# Changing a minibinder against a FadR family regulator

The surface our binder covers is a patch of phenylalanines and leucines, presented by helices and bordered by charged side chains and a loop. It belongs to a FadR family transcriptional regulator from Flavobacteriaceae. The binder is a helical protein of 74 residues. Every structure here is computed, and every gain, loss or lack of effect is an estimate rather than a measurement.

Here is the target: MKPVRIKDNIEVHNLVISKIRDYIELRNLAPGDKLPSLRSLCDTLQVSRRNVDEAIQKLEQYGLIKSVPQAGIFINTGRVLFMAIINGILSLGEDDFLSVVESRLMLENKAVFLAATRRTDEDLVEMEDILDRYKSKILSKEDALQEDLLFHLAIAKASKNTTIYAMMLQIMPKIIGIFEKTRVRDEEGFNYEVNKHDNIFNAIKNKDAEQAIKAMEFHFELLIEFCNDFKQRVV

And here is the starting binder: SLEEIRRRLLEIYDRSGGTDIPAIVELLLDNPAEAEALAEARALGAGYDDPEEGWRFYQAFLNAYYEARARRRR

Predicted complex (target, then binder):
Amino acid sequence: MKPVRIKDNIEVHNLVISKIRDYIELRNLAPGDKLPSLRSLCDTLQVSRRNVDEAIQKLEQYGLIKSVPQAGIFINTGRVLFMAIINGILSLGEDDFLSVVESRLMLENKAVFLAATRRTDEDLVEMEDILDRYKSKILSKEDALQEDLLFHLAIAKASKNTTIYAMMLQIMPKIIGIFEKTRVRDEEGFNYEVNKHDNIFNAIKNKDAEQAIKAMEFHFELLIEFCNDFKQRVV
Amino acid sequence: SLEEIRRRLLEIYDRSGGTDIPAIVELLLDNPAEAEALAEARALGAGYDDPEEGWRFYQAFLNAYYEARARRRR
Repeated sequence: MKPVRIKDNIEVHNLVISKIRDYIELRNLAPGDKLPSLRSLCDTLQVSRRNVDEAIQKLEQYGLIKSVPQAGIFINTGRVLFMAIINGILSLGEDDFLSVVESRLMLENKAVFLAATRRTDEDLVEMEDILDRYKSKILSKEDALQEDLLFHLAIAKASKNTTIYAMMLQIMPKIIGIFEKTRVRDEEGFNYEVNKHDNIFNAIKNKDAEQAIKAMEFHFELLIEFCNDFKQRVV
Repeated sequence: SLEEIRRRLLEIYDRSGGTDIPAIVELLLDNPAEAEALAEARALGAGYDDPEEGWRFYQAFLNAYYEARARRRR
């Protein structure tokens, strides 16, 4: 048995998340159904309260469940998409970093192209709402990671390709582990982060699929440049 | 010169095992233009055996670099 490392907390969270998945599957829980209380989950699953709290927070971060104050914790996503996201979470650390990045870029470039072609006005309303929350959090120097990920997920939904959407849901947990938030320090940093997202949204709004791909590639420019440098050092 | 900067970066890296981000930031903030500073830090991150650890280094550098730059502009 190897000693505990910083990343060993991920294995404990995944064990708890796997037990929650099995509970949901065994009980055939659906969107709107209530999860047991945190205390009941601790007792049923025989895990610590801290570990259940952390697992619930992670599941809520991905939009799989919703905590309603004084009412409880509820399933928020349909079974197919719930299982896609959960299986992505449980496979963290099994895929190599460069392969995850490559797959993400391929999926998101295709998703943004299709979104620009197929989006509805309702899709635009959803994207704009998420983007407004993102900008508000960036301006307030709060963590906007969830809003950034929801924006990319909204693009995949707007592609009207349910398979691409399901694949994006599954890869999202791997993406979170790769992306650290960029802290906004001044007006230049704020404008940079906002422009990256506005350019994508405006291309989709204008139905300009080629510009949408260019804007998405610009959004990932630092990651792309890093991966290119890493690959070339081996050669 | 870029060659002198790379030599001093290697000295910091060798001395600290590649974890002295404040020292790397202070070196790169004074001398090369922003684009060159980012390229040098990215090259350091690309030197990691594990690309995920290299990426986390580069992101930590970016955060510290812009924090230090903002502090100097006040």

The binder's third and fourth helices supply most of the contacts. From helix 3, Arg42 forms salt bridges with the target's Glu225 and Asp229. From helix 4, Trp55 lies among the target's Phe97, Ile178, Leu222, Leu223 and Phe226. Farther along, the binder's Glu67 pairs with the target's Arg185, while its Arg69 and Arg73 reach acidic residues in the same target loop.

Each variant is made from the running best and compared with it.

## A46L + R56Q

With A46L + R56Q, predicted binding is much weaker. In the starting binder, Ala46 on helix 3 rests against the target's Asp229 and Phe230, and Arg56 on helix 4 hydrogen-bonds to the backbone of the target's Gly177. The variant has no reliable placement on the target, so we cannot inspect new contacts. Leucine may crowd the space that alanine fills, or glutamine may fall short of that backbone. We cannot separate the two.

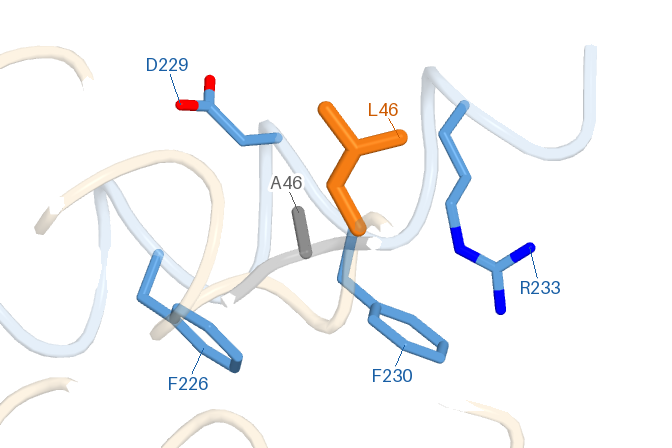
A46L is overlaid on the earlier pose near the target's Phe226, Asp229, Phe230 and Arg233, with the old side chain gray, the new one orange and target residues blue. Dashes in these pictures mark polar contacts in a single prediction; the text counts only contacts that most of the models share.

## D49G + R69L

D49G + R69L is predicted to be very harmful. The binder's Asp49, in the loop between helices 3 and 4, only grazes the target's Phe230 and Arg233. Arg69, on helix 4, forms salt bridges with the target's Asp186 and Glu188. Leucine cannot make those bridges, and glycine may loosen the loop. Either could matter, but the resulting complex is too uncertain to tell us.

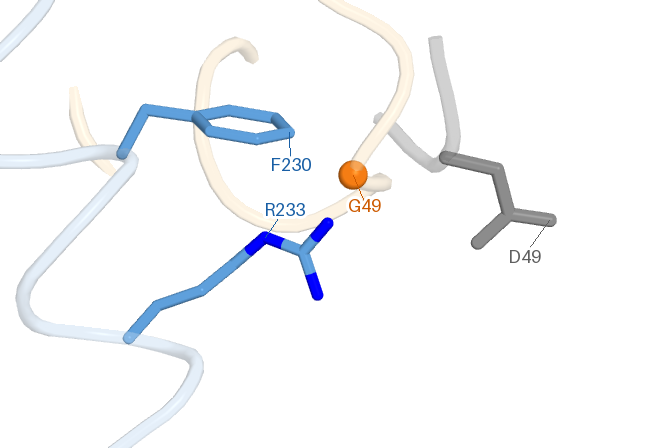
D49G is laid onto the earlier pose beside the target's Phe230 and Arg233.

## R42E + Q59E

The modelled interaction gets much weaker with R42E + Q59E, and no dependable pose emerges. Consider the charges. The binder's Arg42 pairs with the target's Glu225 and Asp229, and its Gln59, on helix 4, brushes the target's Glu180. Both changes put an acid next to an acid, so repulsion is a reasonable inference at either position.

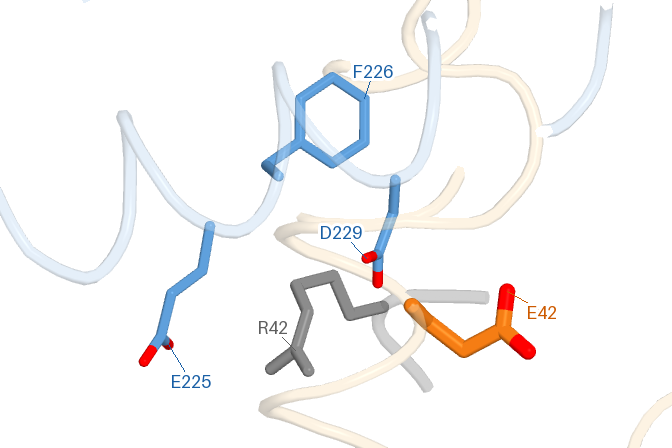
R42E appears on the earlier pose with the target's Glu225, Phe226 and Asp229.

## P51A + N63D

For P51A + N63D, predicted binding is far weaker. The binder's Pro51, early in helix 4, nestles against the target's Phe97, Leu98 and Phe230. Asn63, on the same helix, hydrogen-bonds to the backbone of the target's Lys181 and Arg183. Alanine offers less nonpolar surface than proline, and aspartate lacks asparagine's hydrogen-bond donor. These remain possibilities, because the variant cannot be placed with confidence.

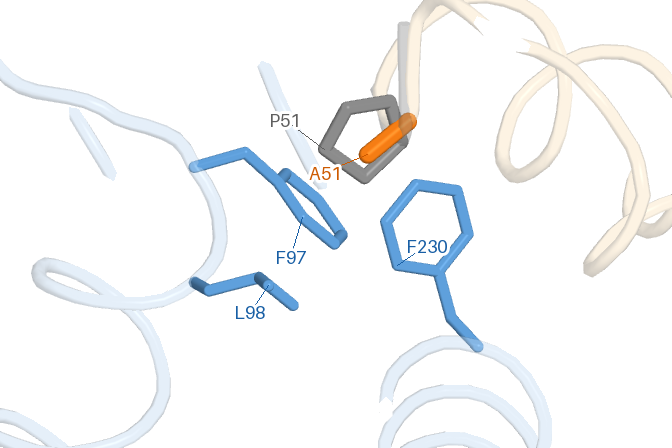
P51A is superimposed on the earlier pose among the target's Phe97, Leu98 and Phe230.

## P51Y + N63Y

P51Y + N63Y is predicted to do severe harm, again leaving no trustworthy pose. Large aromatic rings may fit neither the nonpolar niche around the binder's Pro51 nor the target backbone beside its Asn63. Taking both variants together, I would infer that at least one of these positions needs its particular shape or chemistry. The starting design remains the running best.

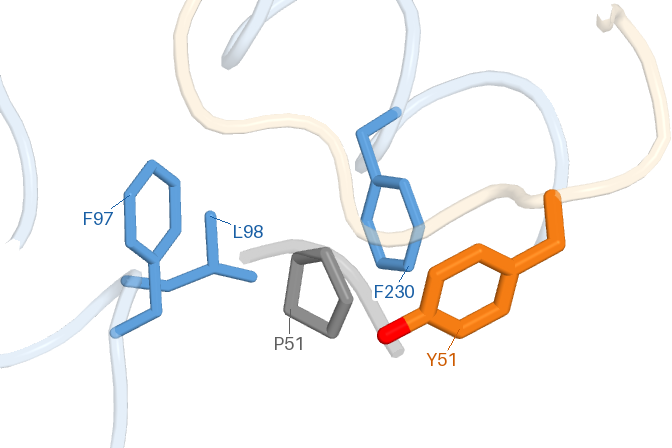
P51Y is shown on the earlier pose with the target's Phe97, Leu98 and Phe230.

## A43K

With A43K, predicted binding is stronger. This position on helix 3 makes only glancing contact with the target's Asp229, whether it holds alanine or lysine. Elsewhere, hydrogen bonds disappear between the binder's Tyr48 and the target's Arg233, and between its Asn63 and the target's Lys181. So the contacts do not explain the gain. A positive charge near an acidic patch might help at a distance, though no new salt bridge appears. We carry A43K forward in the running best.

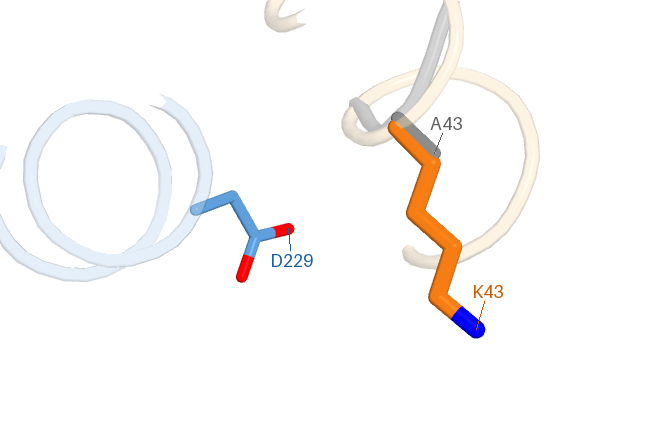
A43K is shown beside the target's Asp229.

## W55F + L62Y

W55F + L62Y makes the modelled interaction much weaker. In the running best, the binder's Trp55 meets the target's Phe97, Phe179, Leu222, Leu223 and Phe226. Phenylalanine keeps these neighbors except Leu222. Further along helix 4, Tyr62 now leans on Leu222, which Leu62 only skimmed, and the binder's Arg69 loses its salt bridge to the target's Glu188. Reaching Leu222 from another position apparently does not compensate.

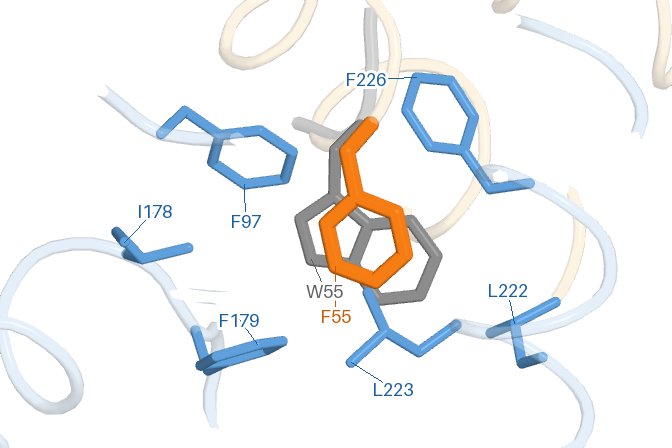
W55F is drawn among the target's Phe97, Ile178, Phe179, Leu222, Leu223 and Phe226.

## W55F

On its own, W55F is predicted to be harmful, though less so than the pair. The smaller ring again loses the target's Leu222 and keeps its other partners. With the change isolated, we can infer that tryptophan's fused rings fill this hydrophobic pocket more completely.

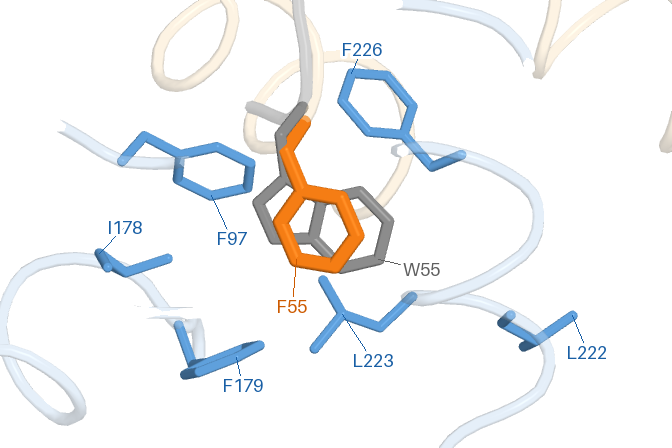
W55F is seen with the target's Phe97, Phe179, Leu222, Leu223 and Phe226 around it.

## E52V + L62Y

Predicted binding is weaker for E52V + L62Y. The pose shifts, and position 52 on helix 4 trades the target's Phe97 for Lys181 and Thr182. The binder's Tyr62 and Tyr58 settle against the target's Leu222, Tyr58 hydrogen-bonds to Asp229, and Trp55 gains Thr182.

Now look at helix 3. Arg42 no longer lies against the target's Phe226 and Asp229, and Ala46 leaves Phe230. The gains on one helix may come at the expense of the other. We keep the design with A43K alone.

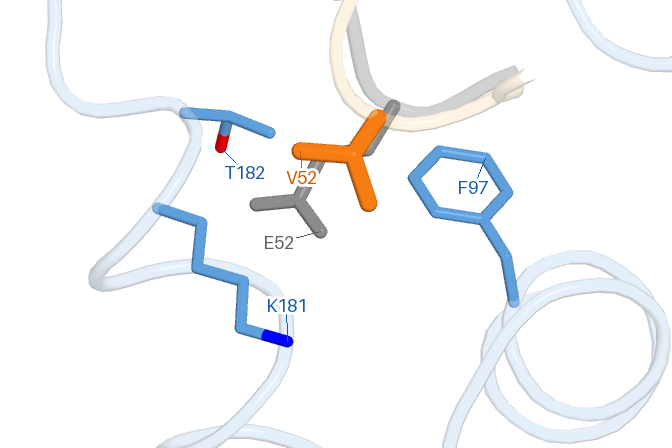
E52V is shown near the target's Phe97, Lys181 and Thr182, with the old binder laid onto the new pose.

## Y48G + W55F

Y48G + W55F is predicted to be very harmful, and the binder's placement becomes uncertain. Its loop residue Tyr48 has only light contact with the target's Phe230 and Arg233. Yet W55F alone cost less and kept a pose, which implicates the glycine. Perhaps Tyr48 supports the shape of the loop, a role that interface contacts would not reveal.

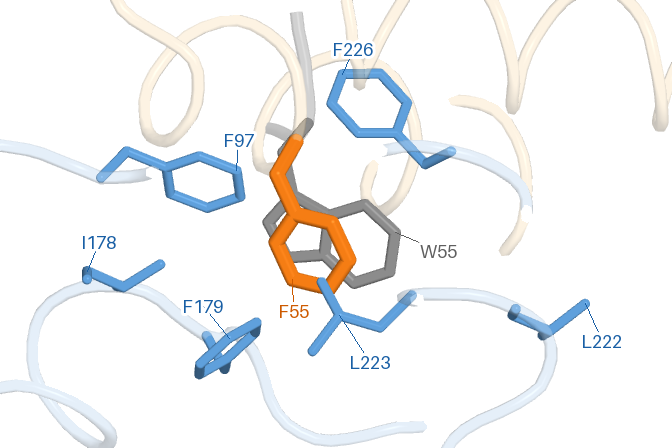
W55F is overlaid on the earlier pose amid the target's Phe97, Phe179, Leu222, Leu223 and Phe226.

## E52V + E67K

The modelled interaction gets stronger with E52V + E67K. The binder's Glu67, late in helix 4, had paired with the target's Arg185. In a shifted pose, Lys67 instead forms salt bridges with Asp186 and Glu188 and lies along Phe190. Lysine suits such a spot, with a nonpolar stem for the ring and a charged tip for the acids. Val52 keeps the target's Phe97 and adds Lys181.

The binder's Trp55 and Arg56 also reach the target's Thr182, and Gln59 hydrogen-bonds to Tyr192. In exchange, Pro51 leaves the target's Leu98, and Arg69 and Arg73 release Glu188. Neither change is tested alone, so the credit belongs to the pair. Both join A43K in the running best.

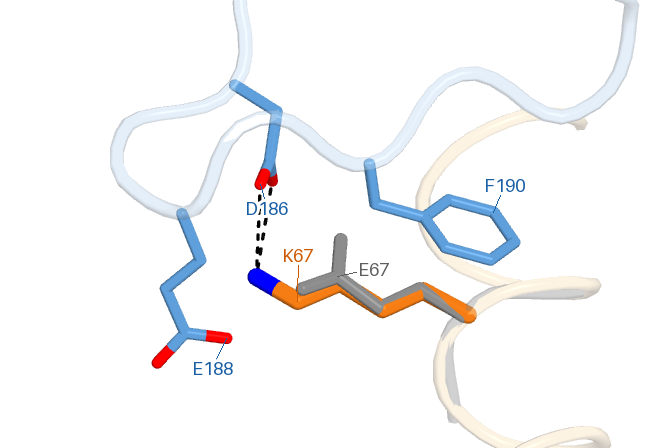
E67K is shown with the target's Asp186, Glu188 and Phe190, the old binder laid onto the new pose.

## W55F

In this new setting, W55F leaves predicted binding much weaker. Once more the phenylalanine misses the target's Leu222. The binder's Val52 also loses the target's Phe97, while Gln59 and Leu62 lose Tyr192. This suggests that the tryptophan helps seat the surrounding stretch of helix 4.

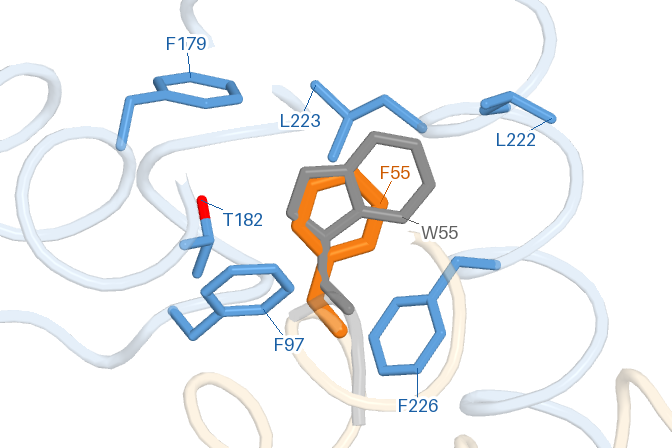
W55F is drawn against the target's Phe97, Phe179, Thr182, Leu222, Leu223 and Phe226.

## W55F + L62Y

Applied to the same running best, W55F + L62Y is predicted to be harmful, though less so than W55F alone. Here Phe55 keeps all of the tryptophan's partners, including Leu222, so losing that contact cannot be the whole story. Tyr62 touches the target's Tyr192 and Leu222, as leucine did. The binder's Pro51, Val52 and Arg56 gain contacts, but on helix 3, Arg42 loses its packing against the target's Phe226 and Asp229, and Ala46 loses Phe230.

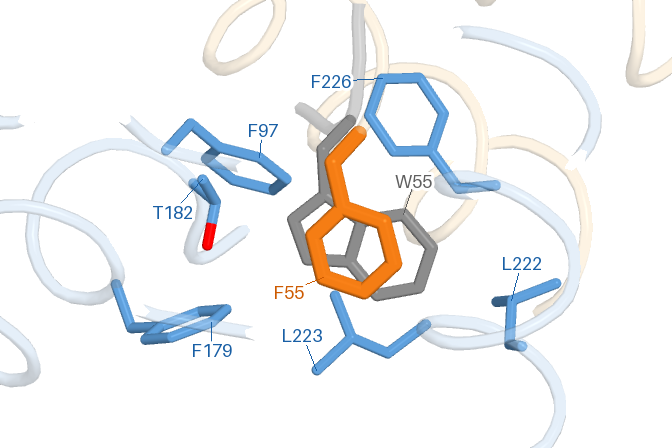
W55F is viewed within the group of target residues Phe97, Phe179, Thr182, Leu222, Leu223 and Phe226.

## L62Y

With L62Y alone, the modelled interaction gets much weaker. Tyrosine keeps the target's Tyr192 and Leu222, and the binder's Tyr58 and Gln59 even gain hydrogen bonds. But Arg42 and Ala46 suffer the same losses as before. The larger ring may tilt the binder and loosen helix 3, although not every Tyr62 variant shows those losses. Notice, too, that W55F and L62Y each cost more alone here than together: their effects do not simply add.

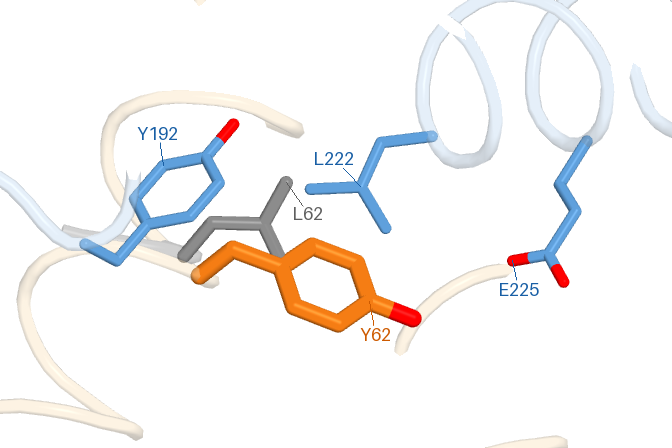
L62Y is shown among the target's Tyr192, Leu222 and Glu225.

## Y58F

Y58F is predicted to be very harmful, although it removes just a hydroxyl group. The ring, on helix 4, moves from the target's Phe226 to Leu222. The binder's Gln59 and Asn63 lose contacts with the target's Tyr192, and Lys67 no longer rests against Asp186. The hydroxyl has no evident hydrogen bond to the target in the running best, so it may act indirectly, by orienting the ring.

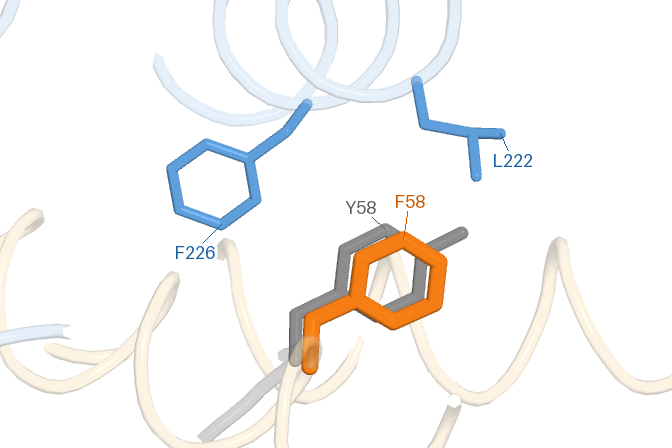
Y58F is drawn with the target's Leu222 and Phe226.

## P32E

Predicted binding is far weaker with P32E. This binder loop position has no lasting contact with the target before or after the change. The binder's Ala46 gains the target's Phe226 and Val52 loses Phe97, which hardly explains so large a drop. Proline may help hold the binder's own fold in shape.

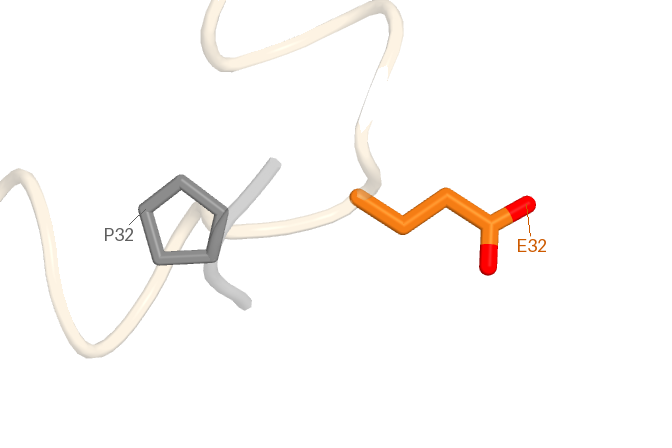
P32E is shown with the old binder laid onto the new pose and no target residue close enough to draw.

## What this target wants

The overall best design carries A43K + E52V + E67K. Its predicted binding is much stronger than that of the start, and its interface is modelled with confidence.

Here is its sequence: SLEEIRRRLLEIYDRSGGTDIPAIVELLLDNPAEAEALAEARKLGAGYDDPVEGWRFYQAFLNAYYKARARRRR

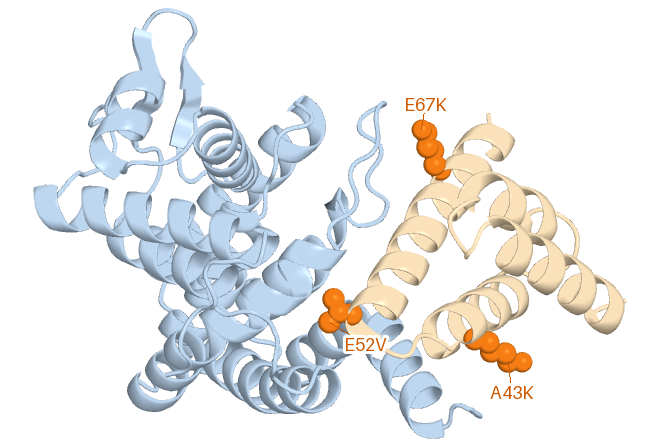
The whole final complex shows the target in pale blue, the binder in pale orange and the side chains of A43K, E52V and E67K as orange spheres.

At the center, the predictions favor tryptophan at binder position 55, filling the pocket around the target's Phe97, Phe179, Leu222, Leu223 and Phe226. Beside it they favor tyrosine at 58, against Phe226, and leucine at 62, between Tyr192 and Leu222. Compact Ala46, Pro51 and Val52 cover the target's Phe230 and Phe97, though none is tested alone.

At the edges, the predictions favor positive charge. The binder's Arg42 and Lys43 lie by the acidic patch of Glu225 and Asp229, while Lys67 pairs with the target's Asp186 and Glu188, and Arg71 with Glu188. Along that target loop, the binder's Gln59 hydrogen-bonds to Tyr192, Asn63 bonds to the backbone of Phe190 and Tyr192, and Tyr66 lies against both residues.

The predictions argue against phenylalanine at 55 or 58, tyrosine at 62 and glutamate in place of Pro32. Less directly, from paired changes, they discourage acids facing the target's acids and glycine in the loop before helix 4.